Mutating a nanobody against an acyl-CoA thioesterase

The starting design was a 114-residue nanobody that sat against an acyl-CoA thioesterase from Betaproteobacteria, touching it with all three CDR loops. All structures and binding effects described here were computed, and none was measured.

Target sequence: MIDEPPWKHSPLPPFELIRQVAPTDIDELGHVNNVVYLAWVQDVAVAHWNSLTSPTLRETLLWVALRHEIDYKAEAVLGDSVIAVTWTGAARGLRYARHTQILRQRDRGLLAEAVTDYCPVNAQSRKPMRLPNDIAAYFRKD

Starting nanobody: QVQLVESGGGLVQVGGSLRLSCVVSGSVPRLARIGWYRQAPGKRREMVADIFIDGDIEYAGSVKGRFTISRDNAKKTSYLQMNNVKPEDTGVYYCRLRLSRVYWGQGTQVTVSS

Predicted structure:
Amino acid sequence: MIDEPPWKHSPLPPFELIRQVAPTDIDELGHVNNVVYLAWVQDVAVAHWNSLTSPTLRETLLWVALRHEIDYKAEAVLGDSVIAVTWTGAARGLRYARHTQILRQRDRGLLAEAVTDYCPVNAQSRKPMRLPNDIAAYFRKD
Amino acid sequence: QVQLVESGGGLVQVGGSLRLSCVVSGSVPRLARIGWYRQAPGKRREMVADIFIDGDIEYAGSVKGRFTISRDNAKKTSYLQMNNVKPEDTGVYYCRLRLSRVYWGQGTQVTVSS
Repeated sequence: MIDEPPWKHSPLPPFELIRQVAPTDIDELGHVNNVVYLAWVQDVAVAHWNSLTSPTLRETLLWVALRHEIDYKAEAVLGDSVIAVTWTGAARGLRYARHTQILRQRDRGLLAEAVTDYCPVNAQSRKPMRLPNDIAAYFRKD
Repeated sequence: QVQLVESGGGLVQVGGSLRLSCVVSGSVPRLARIGWYRQAPGKRREMVADIFIDGDIEYAGSVKGRFTISRDNAKKTSYLQMNNVKPEDTGVYYCRLRLSRVYWGQGTQVTVSS
């Protein structure tokens, strides 16, 4: 029995970014520190955004993370590489959800999964802003 | 199962015009970031024009003012209007679509003759 992918209803296919575990990522127990998973969640979100947007838009629109929810499922160690897989979720007002799974590259085992709520902010005024309609269309309507 | 098919290439006289089309098929709701690249024999593939998701456009300096890129999301098609072509515009022109990954077309040959 095949489960449907969690991004089935996202307007875009998922985006992937590979990261190698560095020695500085490892805690005293020999495992990747939980904070590093959050850094990978942010890395893939930024990479996805940068892969699609113009430099001009990136200078005028910033994303502020309002909340991260992260579930840690399994451990990674030195020598592992991970695949961060991200896709857009629901929009509600000025809050835009993004989903991320962190997979072990070797076997695609789920290491962590997260949901992050973002708010777009104008870089000059520092106030929340609406997404242009063309960009807002890449989030699920609530 | 996303496919990009270029058309409109061929022989064109120096100073002439040519319009290339790239039709995108498959499960693609919108042309999020789409552009045109070209490759002359023995050279690396280089960007010619690119439209970002936000609609901003970037041109290579060598074609600015002569080429115009556009996209039609309803037809899932990008166009490259090539005006005042020069011999150095000769090459294979490829459509490039960026979604979660990059997709390329098979290319269409443009040959500028005197």

Residues are numbered sequentially along each chain, without an antibody numbering scheme. The nanobody's CDR2 lay along target residues Leu52 to Leu57, where a helix breaks into a short loop and another helix begins. CDR1 reached the target's Ser51 and Leu52, along with Ala137 and Tyr138 on a helix near the C-terminus. CDR3 met Ser51, Leu52 and the stretch from Pro13 to Phe15. Every mutation was in the nanobody, and each mutant was compared with the baseline, the best design up to that point.

Ala32Pro, in CDR1, was predicted to stabilize the complex. Alanine had touched only the target's Tyr138, whereas proline also reached Leu12 and Leu52. Its nonpolar ring probably filled the space among these side chains better, and may have stiffened the loop too. This mutant became the baseline.

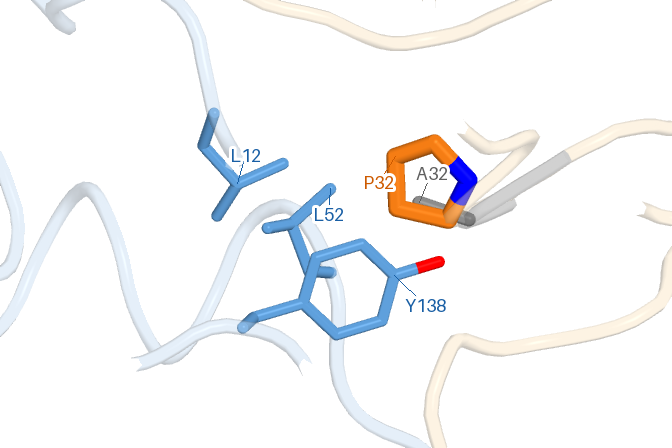
Ala32Pro beside target Leu12, Leu52 and Tyr138, with the old side chain in gray, the new one in orange and target residues in blue. Throughout, dashed lines are the polar contacts of just the one model drawn; some don't hold up in repeat predictions, and the text doesn't count them.

Phe52His + Ser100Ile was predicted to destabilize the complex severely. In CDR2, phenylalanine had rested on the target's Thr53, Ser54 and Pro55, while histidine traded Pro55 for Leu52. In CDR3, serine had by now only grazed target residues Pro13 to Phe15, and isoleucine pressed on Pro14 and Glu16. Nanobody Arg98 gained contact with target Phe15, but Ile53 lost target Ile135. Either mutation could have been responsible.

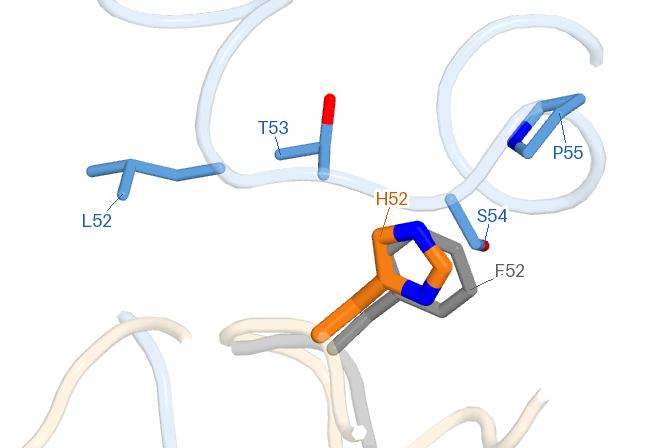
Phe52His with target Leu52, Thr53, Ser54 and Pro55.

With Pro29Phe in CDR1, the complex was predicted to be less stable. Phenylalanine packed against the target's Pro11, which proline had only brushed, so the contacts did not explain the loss. Proline may have mattered more for the shape of the loop.

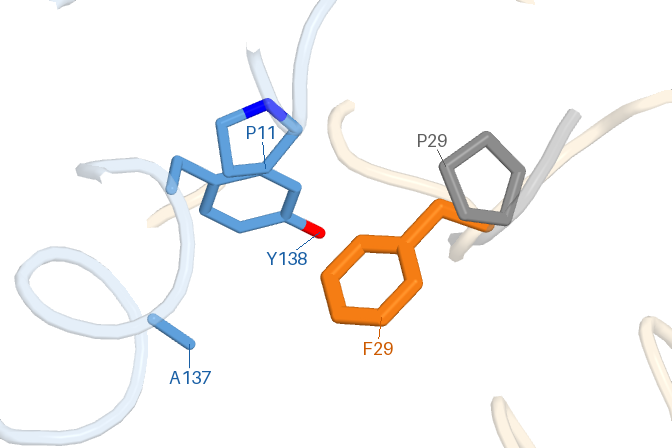
Pro29Phe near target Pro11, Ala137 and Tyr138.

Arg98Gln left predicted stability essentially unchanged, and the baseline stayed. Both side chains lay against the target's Ser51 and Leu52, suggesting that this CDR3 contact did not need a positive charge.

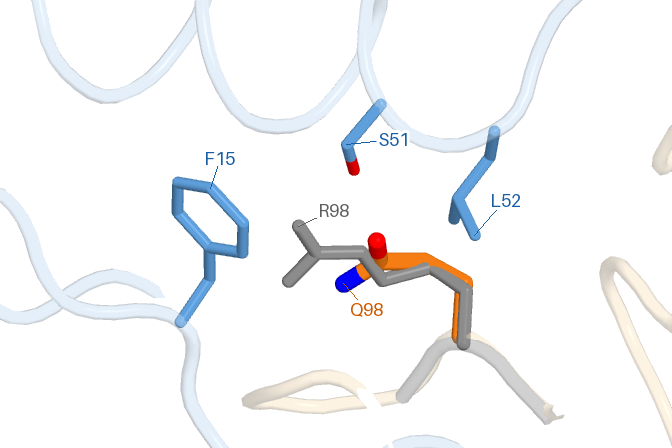
Arg98Gln with target Phe15, Ser51 and Leu52.

Gly55Ser + Ser100Gly was predicted to stabilize the complex. Glycine at position 55 in CDR2 had made no lasting contact, whereas serine formed a hydrogen bond with the target's Asp134, a natural partner for a hydroxyl. At position 100, glycine skimmed target residues Pro13 to Phe15 much as serine had. The new bond was a plausible cause, but neither mutation was tested alone. Both joined Pro32 in the new baseline.

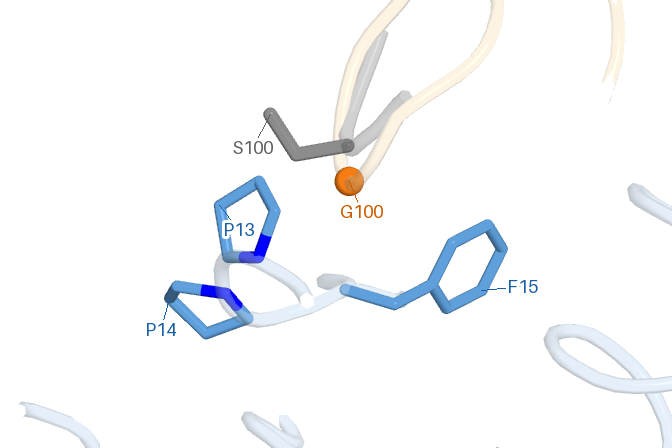
Ser100Gly alongside target Pro13, Pro14 and Phe15.

A large predicted destabilization followed Ile53Phe + Asp56Thr, both in CDR2. Phenylalanine kept isoleucine's backbone hydrogen bond to target Leu52 and its packing on Leu52, Thr53, Ile135 and Tyr138, and it also reached Trp49. Threonine rested on target Ser54, as aspartate had. However, nanobody Phe52 lost the target's Pro55, and Asp54 lost its hydrogen bond to the backbone of target Ser54. The larger ring may have displaced the loop, though threonine could also have contributed.

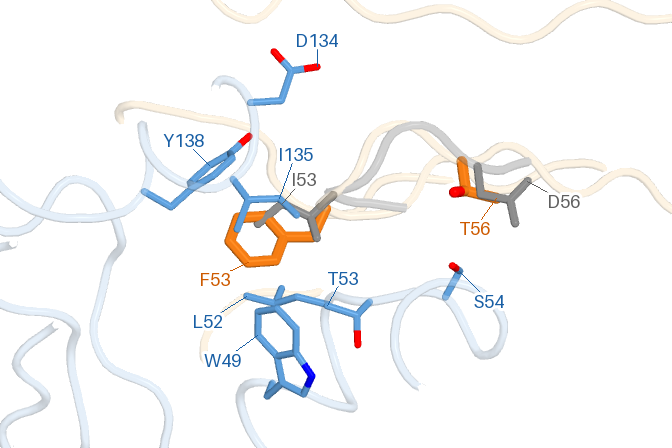
Ile53Phe + Asp56Thr among target Trp49, Leu52, Thr53, Ser54, Asp134, Ile135 and Tyr138.

Arg98Lys + Gly100Trp, both in CDR3, was predicted to destabilize the complex strongly. Lysine kept arginine's contact with target Ser51 but not with Leu52. Tryptophan settled on target Phe15, replacing glycine's light touch along Pro13 to Phe15. The lost leucine contact, the added bulk, or both may have been costly.

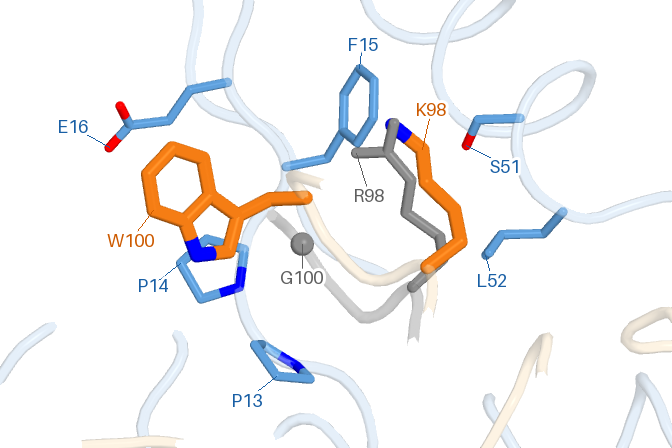
Arg98Lys + Gly100Trp with target Pro13 to Glu16, Ser51 and Leu52.

Arg30Gly made little difference to predicted stability and was not kept. In the baseline, this CDR1 arginine packed on the target's Tyr138 and hydrogen-bonded to it. Glycine hardly reached the tyrosine, while nanobody Pro29 moved against target Pro11. Either the arginine contributed little or the new packing made up for it.

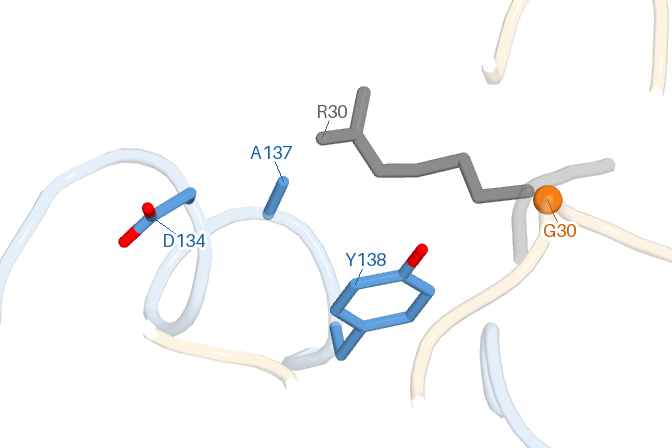
Arg30Gly near target Asp134, Ala137 and Tyr138.

For Arg30Val + Ser55Lys, the prediction was a much less stable complex. Valine still touched target Tyr138 but lacked arginine's hydrogen bond. Lysine replaced serine's hydrogen bond to target Asp134 with a salt bridge and packing, yet nanobody Ile53 lost target Ile135. Since glycine had been tolerated at position 30, the missing bond to Tyr138 seemed an unlikely cause. The long lysine or the branched valine may have shifted the fit.

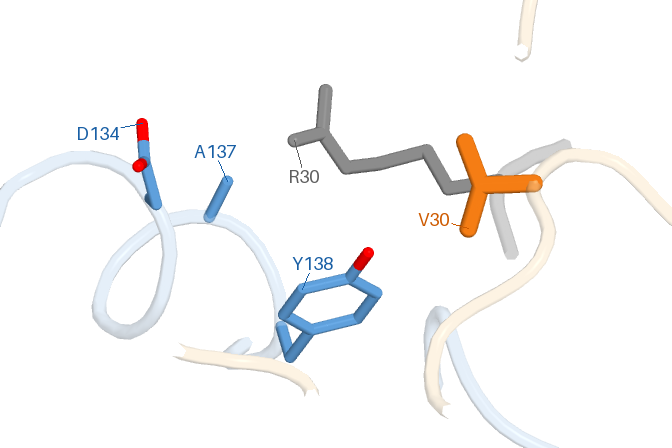
Arg30Val near target Asp134, Ala137 and Tyr138.

Pro32Asn was predicted to destabilize the complex sharply. Asparagine stayed against target Tyr138 and added a hydrogen bond to it, but gave up proline's contacts with Leu12 and Leu52. As with alanine, missing those leucines went with a poorer prediction, and a polar amide probably suited this greasy patch badly.

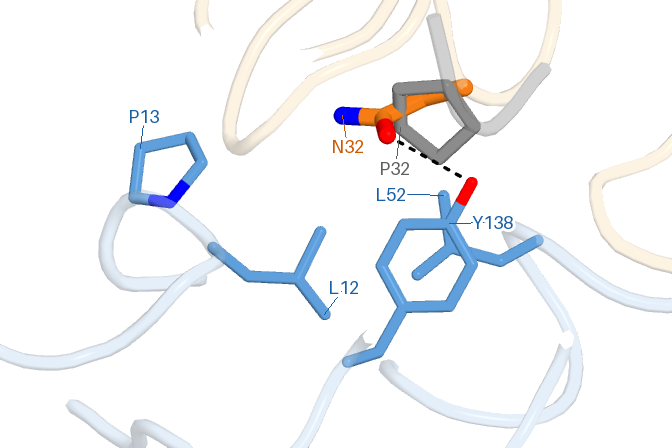
Pro32Asn with target Leu12, Pro13, Leu52 and Tyr138.

Leu31Ile, in CDR1, was also predicted to destabilize the complex. Neither side chain did more than brush target Tyr138. Elsewhere, nanobody Arg98 gained a hydrogen bond to the backbone of target Ser51 and lost its packing on Leu52. The effect was probably indirect, perhaps because branching nearer the backbone altered how the loops sat together.

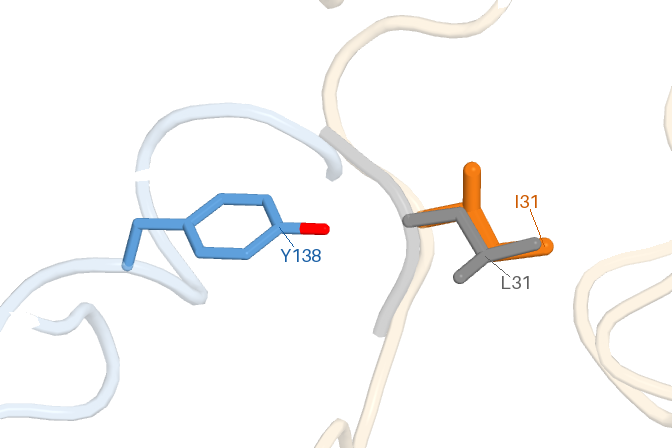
Leu31Ile beside target Tyr138.

On its own, Phe52His lowered the predicted stability of the complex. Histidine again touched target Leu52, Thr53 and Ser54 and missed Pro55. Aromatic rings stack well on proline, and the smaller, more polar imidazole apparently covered this surface less well. The penalty was milder than with Ser100Ile included, hinting that isoleucine had added to it, although the baselines differed.

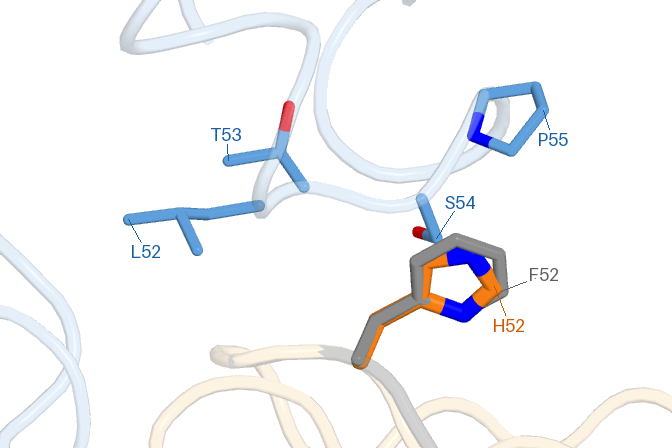
Phe52His against target Leu52, Thr53, Ser54 and Pro55.

Phe52Gln was predicted to destabilize the complex greatly. The mutant could not be placed reliably on the target, so its contacts were unknown. Glutamine has no ring to lay over target Thr53, Ser54 and Pro55, and the order of phenylalanine, then histidine, then glutamine suggested a preference for a flat, nonpolar face.

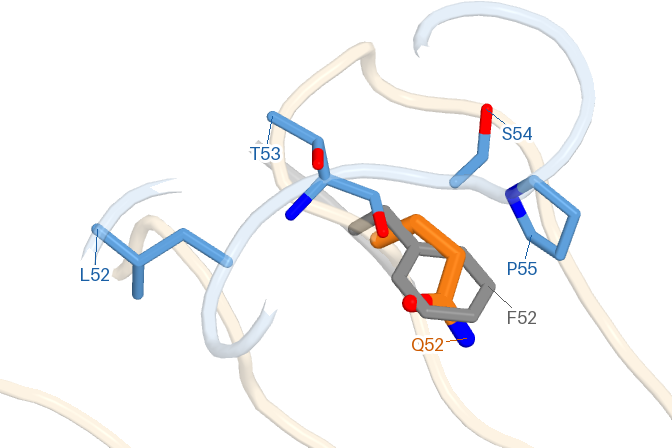
Phe52Gln laid onto the baseline's pose, with target Leu52, Thr53, Ser54 and Pro55.

Arg33Glu + Arg101Phe brought a steep drop in predicted stability, and no trustworthy pose emerged. Arg33 in CDR1 had packed on target Leu52 and hydrogen-bonded to the backbone of Ser51, while Arg101 in CDR3 had no regular target contact. Glutamate cannot donate a hydrogen bond to a backbone carbonyl, which made position 33 the likelier cause, but the mutations were not separated.

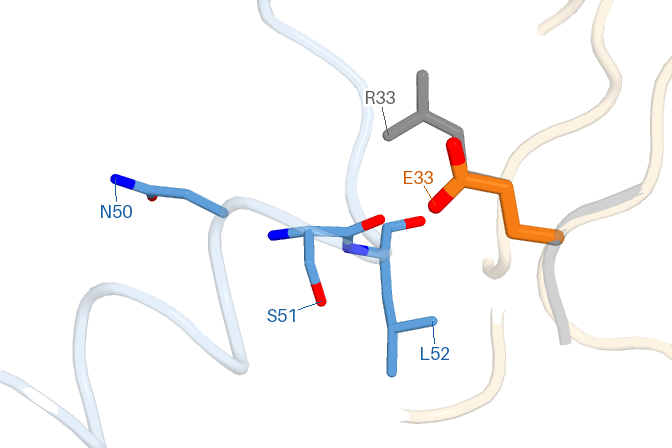
Arg33Glu laid onto the baseline's pose, with target Asn50, Ser51 and Leu52.

Arg30Tyr + Ile53Val was likewise predicted to be strongly destabilizing, and its placement was uncertain. Arg30 had engaged target Tyr138, and Ile53 had nestled among target Leu52, Thr53, Ile135 and Tyr138. The shorter valine may have underfilled that site, or the new tyrosine may have crowded Tyr138.

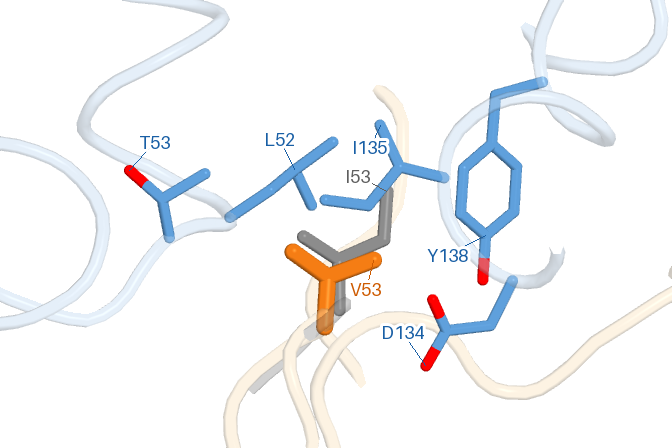
Ile53Val with target Leu52, Thr53, Asp134, Ile135 and Tyr138.

With Asp54Asn + Arg98Ile, predicted stability stayed about level, so the baseline remained. In CDR2, aspartate had hydrogen-bonded to target Ser54, including its backbone, and touched Leu57. Asparagine lost Ser54 and packed on Leu57 and Ile135. Isoleucine at position 98 kept target Leu52 but not Ser51, and nanobody Phe52 slipped off target Pro55. The contacts did not fully explain this tolerance, though new nonpolar packing may have offset the losses.

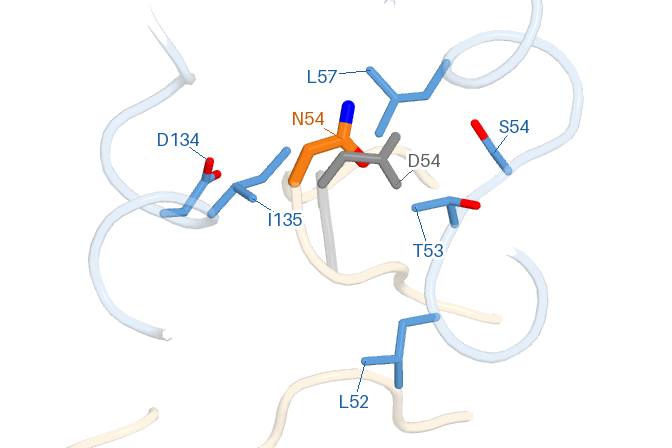
Asp54Asn with target Leu52, Thr53, Ser54, Leu57, Asp134 and Ile135.

Arg98Gln + Leu99Val was predicted neither to stabilize nor to destabilize the complex appreciably, and was not adopted. Glutamine again preserved the contacts with target Ser51 and Leu52, and valine rested on target Pro13 as leucine had. A smaller nonpolar side chain seemed sufficient at this CDR3 position.

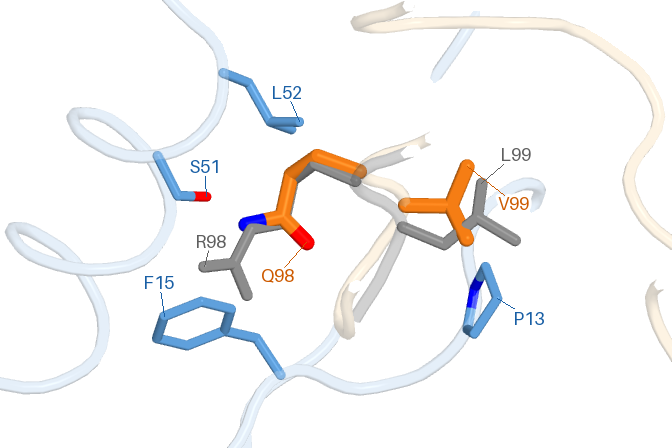
Arg98Gln + Leu99Val with target Pro13, Phe15, Ser51 and Leu52.

Ser55Met was predicted to destabilize the complex. Methionine lay against target Asp134 but could not replace serine's hydrogen bond, and a new bond from nanobody Asp56 to target Thr56 did not compensate. A short polar side chain appeared to be the better neighbor for that carboxylate.

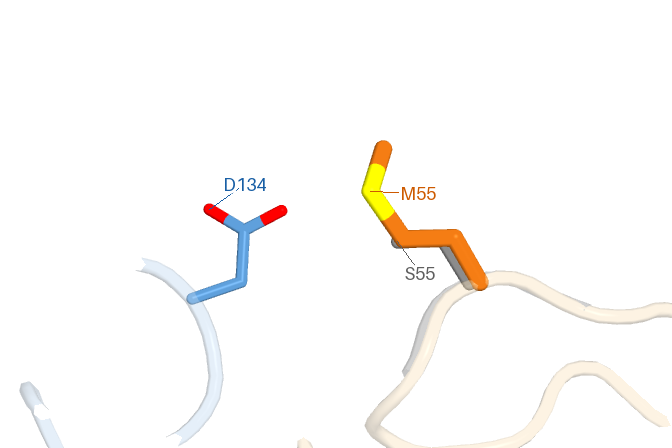
Ser55Met beside target Asp134.

The best design overall was Ala32Pro + Gly55Ser + Ser100Gly. It was predicted to form a far more stable complex than the starting nanobody, with a confidently modelled interface.

Final nanobody: QVQLVESGGGLVQVGGSLRLSCVVSGSVPRLPRIGWYRQAPGKRREMVADIFIDSDIEYAGSVKGRFTISRDNAKKTSYLQMNNVKPEDTGVYYCRLRLGRVYWGQGTQVTVSS

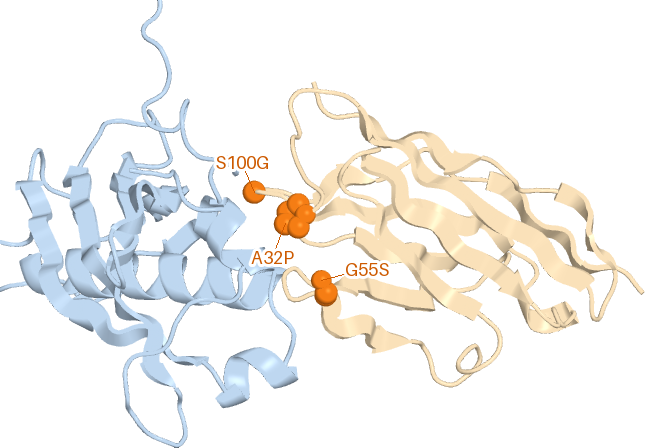
The whole final complex, with the target in pale blue, the nanobody in pale orange and side chains that differ from the start as orange spheres.

The predictions favored a binder that fitted closely around the target's Leu52 and Tyr138. The clearest preferences were proline at nanobody position 32, bridging those residues and target Leu12, and phenylalanine at 52, covering target Thr53 to Pro55. Serine at 55 suited target Asp134 better than methionine did. The evidence for keeping Ile53, with its backbone bond to target Leu52 and packing on Ile135, came only from double mutants. The same was true of Arg33, bonded to the backbone of target Ser51, and of a small residue at position 100.

There was more latitude at nanobody position 98, where glutamine served as well as arginine and every tolerated residue kept contact with target Leu52. Glycine at 30 was tolerated too, as were asparagine at 54 and valine at 99 in their respective pairs. The predictions argued against polar replacements at 32 and 52, and against disturbing Pro29 and Leu31 despite their faint contacts. They also gave reason to be wary of extra bulk at 53, 55 and 100, and of accepting a new hydrogen bond or salt bridge at the cost of nonpolar packing.